The target is RQC P-site tRNA stabilizing factor.

Target sequence: MRLDKYLKVSRLIKRRTVANEACDAGRVMINGRPAKASADIKPGDSITISFGNREVKVEVLSVQETVRKEEAKEMFRYL

Starting nanobody (VHH), numbered sequentially along the chain: QVQLQESGGGLVQPGGSLTLSCAASGYAISDLTMGWFRQAPGKENEGVAAITLDDGSTTYADSVKGRFTISRDNAKDTVYLRMNSLKPEDTAIYYCASDLIRVPLGSAYRYWGQGTQVTVSS

The predicted pose of the binder on its target:
């Protein structure tokens, strides 16, 4: 699944354009490496999202094209 | 760019109530995770309550559960903290904070207001 789509579908970020902009600004890493919005994401990957002096880190638990909001919280866990 | 402005702080007697408001600009508030944080004198900053982007799920610190309620008005781009049964221990500067990411209550948030003083004293 594309990284920007995953961020939206998991509801880590509501708008895909905001997710895309974060990736283009180099604020998103997969497994410790900067990642483009088009990068492939799979279960077991770690995602790090940085804005300024704060950082959010999650582990990808599942990837699904369509999820209910309750299920979106189960697509990842905070690290 | 998100800008946040708190209001509604003040002096209240123990057992009293206050409602804090936070006006947000830059994004629609439903696009934002919104949180209230507080800092008492000599203490570290503490997350109090949060309402998450999109679905508006709420979380609370254990110390305020059952007494405080976070809510939002999407049409006014405003989040509220209704504080009931206030105790002297609730005395702090209360900060509105926001993020474009779904972050947990204990995380640092990206954007911060200037704070509003709440004092609970006889």
């Amino acid at each position: 699944m594309r990284l920007d789509k995953y961020l939206k579908v998991s509801r880590l970020i509501k708008r895909r354009t905001v997710a895309n902009e974060a990736c283009d600004a180099g604020r998103v890493m997969i497994n410790g490496r900067p990642a483009k919005a088009s990068a492939d994401i799979k279960p077991g990957d770690s995602i790090t999202i940085s804005f300024g002096n704060r950082e959010v880190k999650v582990e990808v638990l599942s990837v699904q094209e369509t999820v209910r909001k309750e299920e979106a919280k189960e697509m990842f866990r905070y690290l | 760019q998100v800008q946040l402005q708190e209001s509604g702080g003040g002096l209240v007697q123990p057992g009293g109530s206050l409602t804090l408001s936070c006006a947000a600009s830059g994004y629609a508030i439903s696009d934002l995770t919104m949180g209230w944080f507080r800092q008492a004198p000599g203490k570290e900053n503490e997350g109090v309550a949060a309402i998450t982007l999109d679905d508006g799920s709420t979380t609370y610190a254990d110390s305020v559960k059952g007494r405080f309620t976070i809510s939002r008005d999407n049409a006014k781009d405003t989040v509220y903290l209704r504080m009931n049964s206030l105790k002297p221990e609730d005395t702090a500067i209360y900060y509105c904070a926001s993020d474009l990411i779904r972050v947990p209550l204990g995380s640092a948030y990206r954007y911060w207001g200037q704070g509003t003083q709440v004092t609970v004293s006889s």

All structures and binding effects described here are predicted by computation, and none has been measured in an experiment.

## Mutant 1: Y27L

Y27L, in the binder's CDR1, is disfavored by the calculation. It replaces an aromatic ring and its hydroxyl with a smaller aliphatic side chain. Neither the starting design nor the mutant has a reliable placement on the target, so no contact can account for the difference. The starting design serves as the current lead.

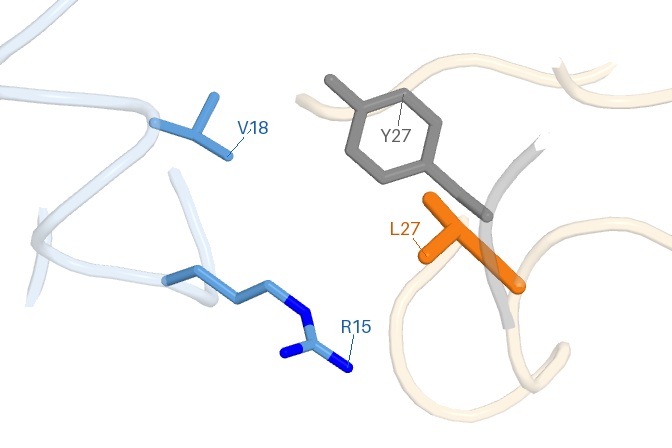
Close-up of Y27L with target Arg15 and Val18, showing the old side chain in gray, the new one in orange and the target's residues in blue. Throughout, dashed lines are the polar contacts of just the one model drawn; only those that persist from model to model count as bonds in the text.

## Mutant 2: L53V, I101W, V103Y

The calculation disfavors L53V in CDR2 combined with I101W and V103Y in CDR3. One aliphatic side chain shrinks and two become bulky aromatics. The binding mode stays uncertain, and the three effects cannot be separated.

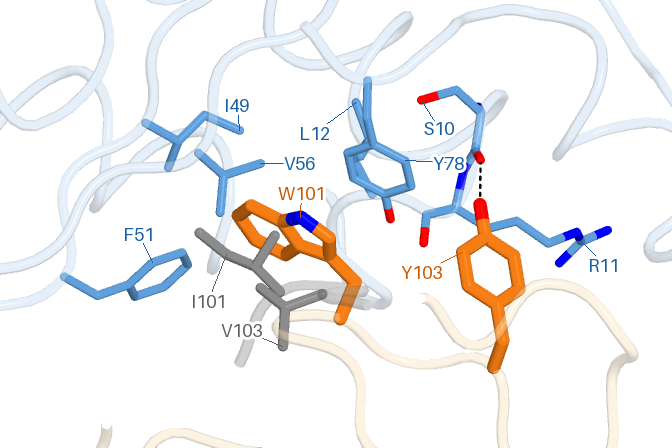
Close-up of I101W and V103Y with target residues including Leu12, Ile49, Phe51, Val56 and Tyr78.

## Mutant 3: D54H, D99H, R110K

D54H in CDR2, together with D99H and R110K in CDR3, is also disfavored. The binder loses two negative charges while keeping a positive one at position 110. That could be a poor match for a target rich in lysine and arginine, but there is no dependable model of the complex to check the idea against.

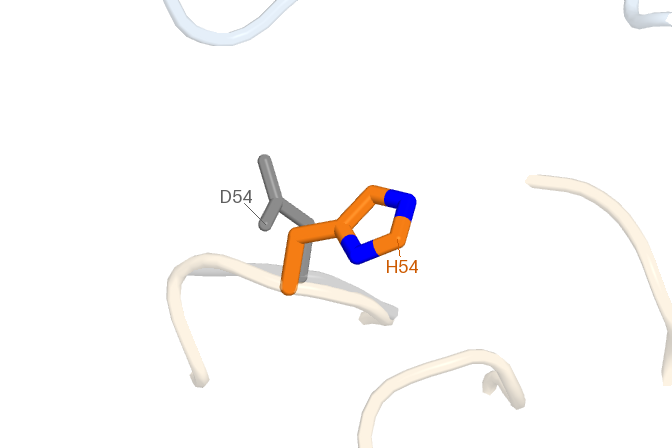
Close-up of D54H, with the old binder laid onto the new pose and no target residue near enough to be drawn.

## Mutant 4: R102S

With R102S in CDR3, the binder fares worse in the calculation than the current lead. A long, positively charged side chain gives way to a short hydroxyl. The pose remains unresolved, leaving the cause open.

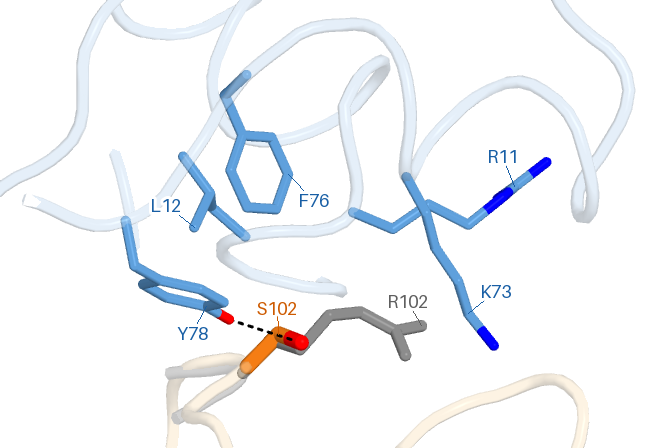
Close-up of R102S with target Arg11, Leu12, Lys73, Phe76 and Tyr78.

## Mutant 5: R102N

R102N is neither favored nor disfavored, coming out about level with the current lead, which is kept. The pose is still uncertain. Asparagine removes the same charge that serine does, so charge loss alone seems unlikely to explain the R102S result.

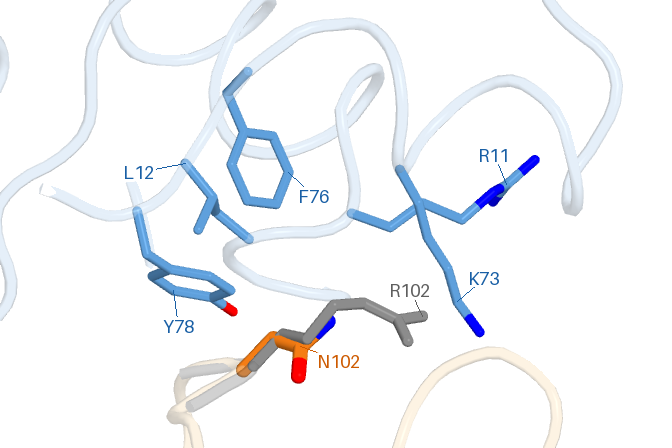
Close-up of R102N with target Arg11, Leu12, Lys73, Phe76 and Tyr78.

## Mutant 6: L100F

The CDR3 mutation L100F is disfavored by the calculation. The position stays hydrophobic but takes on a larger, flat ring. Neither version docks convincingly, so there are no trustworthy contacts to compare.

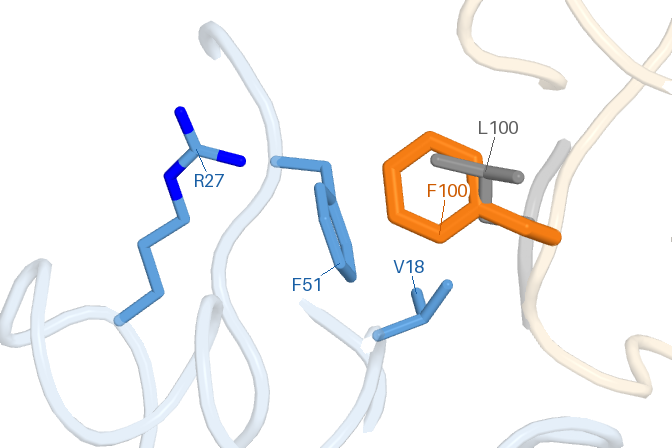
Close-up of L100F with target Val18, Arg27 and Phe51.

## Mutant 7: S57I

For S57I, in CDR2, the calculation again prefers the current lead. A small polar residue becomes branched and hydrophobic, and the model still cannot place the binder with confidence.

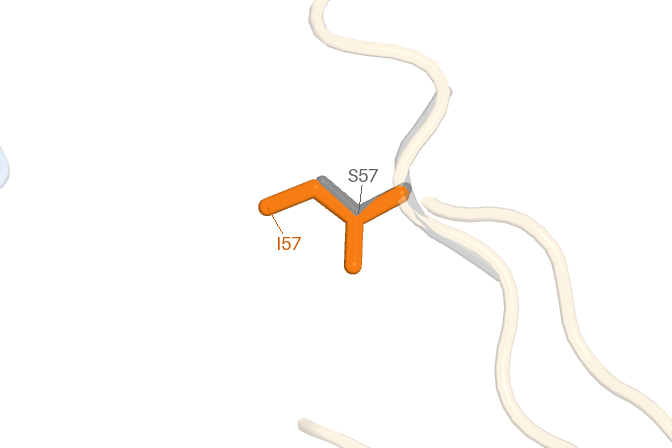
Close-up of S57I, with the old binder laid onto the new pose and no target residue within drawing range.

## Mutant 8: D54S

D54S is disfavored. As a single mutation, it shows that the calculation prefers aspartate to serine at this CDR2 position. The lost negative charge may matter against such a basic target, although no reliable pose identifies a partner for it.

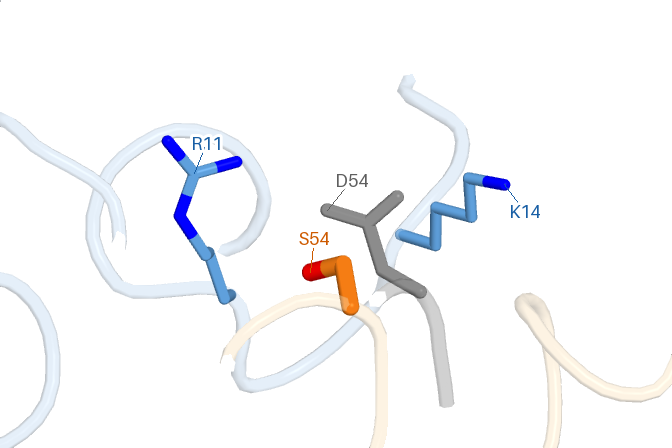
Close-up of D54S with target Arg11 and Lys14.

## Mutant 9: S30N, D31Y, R102E

Combining S30N and D31Y in CDR1 with R102E in CDR3 gives a mutant that the calculation disfavors. CDR1 trades an acid for an aromatic ring, and position 102 reverses its charge. The binding mode is no clearer and no single mutation can be blamed. The starting design remains the current lead.

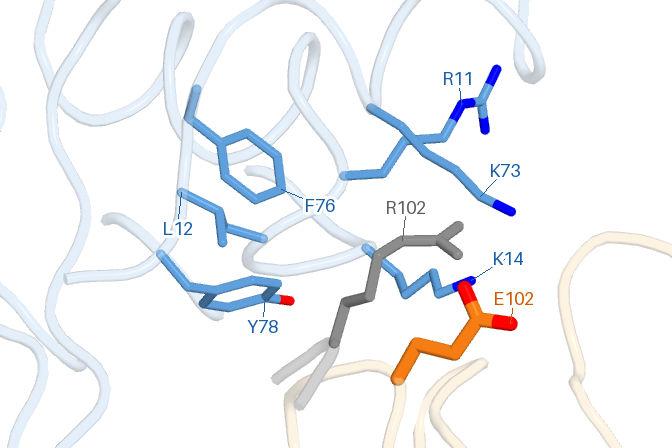
Close-up of R102E with target Arg11, Leu12, Lys14, Lys73, Phe76 and Tyr78.

## Mutant 10: S30D, S57D, R110M

S30D in CDR1, S57D in CDR2 and R110M in CDR3 are together strongly favored by the calculation. Where the starting design has no settled pose, this mutant has one that can be interpreted. The binder's Asp30 forms a salt bridge with target Arg15 and rests against Val18 in a target helix. Its Asp57 pairs with target Lys73, also in a helix, and its Met110 lies against Phe51 on a target strand.

Adding two acids and removing an arginine plausibly suits the target's positive charge, while methionine offers a flexible, nonpolar surface to the phenyl ring. No mutant isolates any of the three, so the credit is shared. All are carried forward in what is now the current lead.

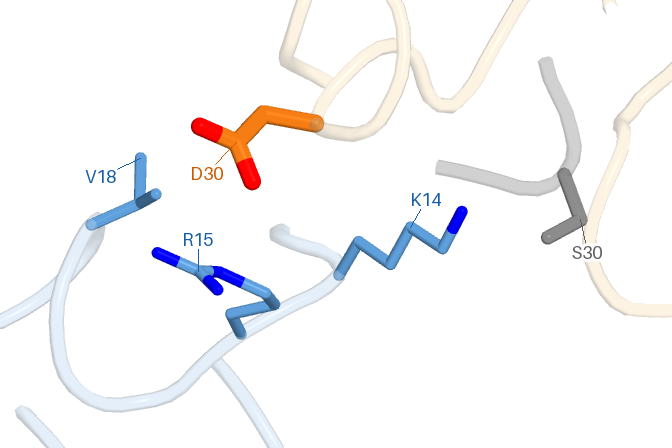
Close-up of S30D, with the old binder laid onto the new pose, alongside target Lys14, Arg15 and Val18.

## Mutant 11: D99Q, R102F, Y109S

The calculation strongly disfavors the CDR3 mutations D99Q, R102F and Y109S. In the current lead, binder Asp99 forms a salt bridge with target Arg54, which binder Tyr109 only grazes. Binder Arg102 sits against target Leu12, shares a main-chain hydrogen bond with it, and makes a further backbone hydrogen bond to target Tyr78. It also lies close to the like charge of target Lys73.

The mutant no longer has a reliable pose. Neutral glutamine cannot keep the salt bridge, and phenylalanine may fit poorly where arginine sat, even though it removes the possible repulsion. Any of the three mutations could contribute.

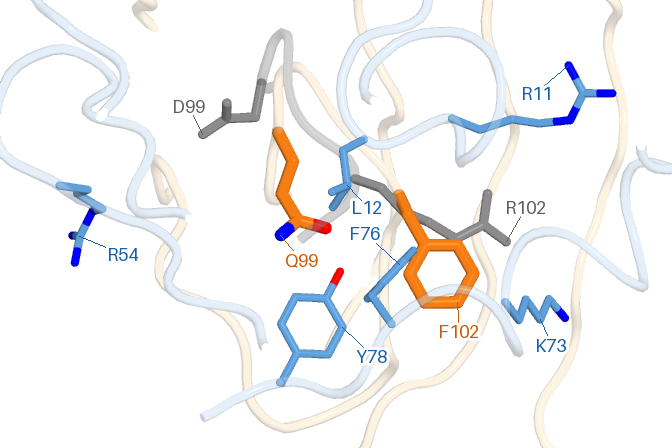
Close-up of R102F and D99Q with target Arg11, Leu12, Arg54, Lys73, Phe76 and Tyr78.

## Mutant 12: V103L

V103L, in CDR3, is favored by the calculation. The binder's Val103 only brushes target Val56 and Tyr78, whereas Leu103 packs against Val56. Leucine's extra carbon probably gives it the reach to meet this hydrophobic strand residue.

Other contacts shift as well. Binder Ile101 gives up its own contact with target Val56, while binder Leu32 gains one with target Lys14 and binder Arg102 with target Arg11. The benefit may therefore come partly from a wider resettling. Leu103 joins the current lead.

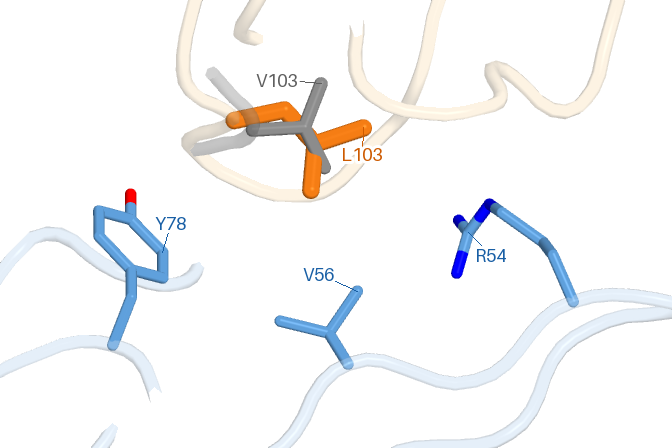
Close-up of V103L with target Arg54, Val56 and Tyr78.

## Mutant 13: L100P

L100P is disfavored relative to the current lead. Both leucine and proline at this CDR3 position lie against target Phe51, so the contacts do not explain the result. Proline restricts the backbone and removes its amide hydrogen, which might suit the loop less well.

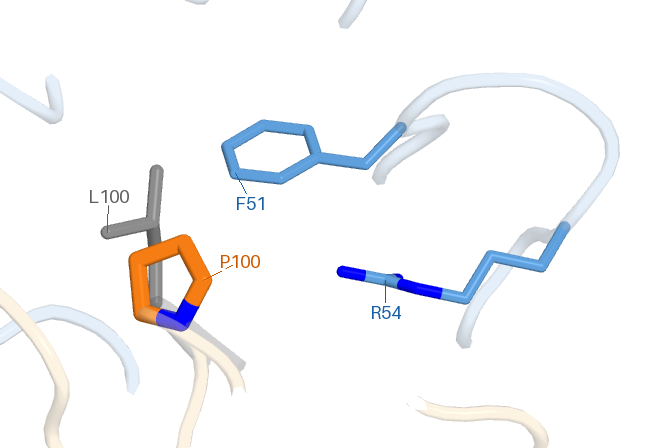
Close-up of L100P with target Phe51 and Arg54.

## Mutant 14: D30S, L32F, D99E

D30S and L32F in CDR1, with D99E in CDR3, are heavily disfavored by the calculation. In the current lead, binder Asp30 pairs with target Arg15 and contacts Val18, binder Leu32 nestles against the target loop at Leu12, Ile13 and Lys14, and binder Asp99 pairs with target Arg54.

The mutant cannot be placed with confidence. Serine removes a charge, phenylalanine may crowd the loop, and glutamate's extra length may misplace its carboxylate. These are possibilities only, since all three change at once.

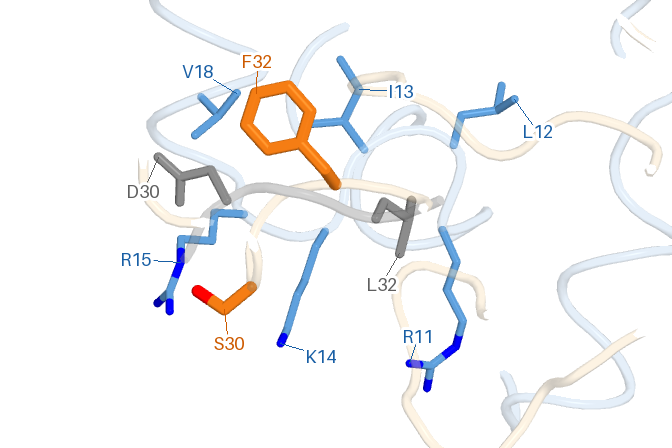
Close-up of L32F and D30S with target Arg11, Leu12, Ile13, Lys14, Arg15 and Val18.

## Mutant 15: L100I

The calculation favors L100I. Binder Ile100 contacts target Phe51 just as Leu100 does, so the contacts alone give no reason for the gain. Isoleucine has the same size as leucine but branches nearer the backbone. With phenylalanine and proline both disfavored here, the position appears sensitive to shape as well as hydrophobicity. This mutant becomes the current lead.

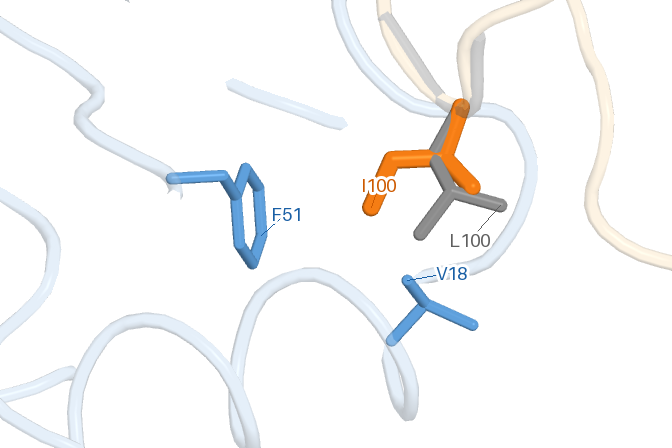
Close-up of L100I with target Val18 and Phe51.

## Mutant 16: D54E

D54E, in CDR2, is strongly disfavored by the calculation. The binder's Asp54 forms a salt bridge with target Arg11, but Glu54 loses it and only skims target Lys14 and Lys69. Binder Arg102 also stops packing against Arg11, and a new contact between binder Met110 and target Arg54 does not compensate.

The charge is unchanged, which suggests that the carboxylate must be held at aspartate's shorter reach. That reading fits the earlier results with serine and, in combination, histidine, neither of which supplies an acid.

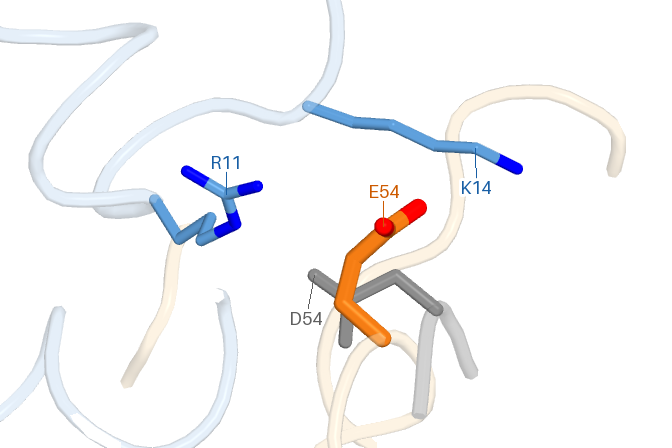
Close-up of D54E with target Arg11 and Lys14.

## The resulting design

The best design overall is mutant 15, which carries S30D, S57D, L100I, V103L and R110M. The calculation strongly favors it over the starting design, and its predicted interface is of moderate confidence.

Final sequence: QVQLQESGGGLVQPGGSLTLSCAASGYAIDDLTMGWFRQAPGKENEGVAAITLDDGDTTYADSVKGRFTISRDNAKDTVYLRMNSLKPEDTAIYYCASDIIRLPLGSAYMYWGQGTQVTVSS

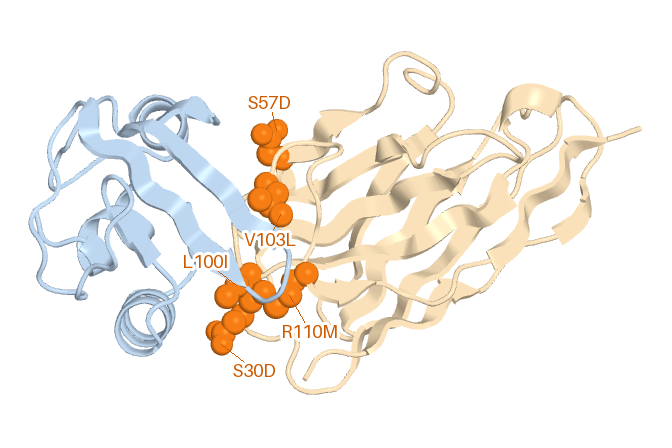
The whole final complex, with the target in pale blue, the binder in pale orange and the side chains that differ from the start as orange spheres.

## What this target wants from a binder

The predictions favor acids placed opposite the target's basic residues. Binder Asp30, Asp54, Asp57 and Asp99 pair with target Arg15, Arg11, Lys73 and Arg54, respectively. The evidence is most direct for Asp54, where even glutamate is strongly disfavored. The other three are changed only alongside further mutations.

Against the target's hydrophobic strands, the predictions favor medium-sized, nonaromatic side chains in CDR3. Binder Ile100, Ile101 and Met110 gather around target Phe51, with Ile101 also reaching Ile49. Binder Leu103 meets target Val56, and binder Pro104 meets target Tyr78. Single mutations support isoleucine at 100 and leucine at 103.

The target's loop from Arg11 to Lys14 is held by both packing and backbone hydrogen bonds. Binder Ile29 makes a backbone hydrogen bond to target Lys14, and binder Leu32 rests on target Ile13. Binder Arg102 packs against and hydrogen-bonds to target Arg11 and Leu12. No replacement tried improves on this arginine, despite its nearness to target Lys73, although asparagine is about equal in the starting design.

The calculations argue against removing or lengthening the paired aspartates, and against proline or phenylalanine at binder position 100. Every mutant that introduces a large aromatic side chain is disfavored, though most of these carry several mutations and several lack a reliable pose both before and after.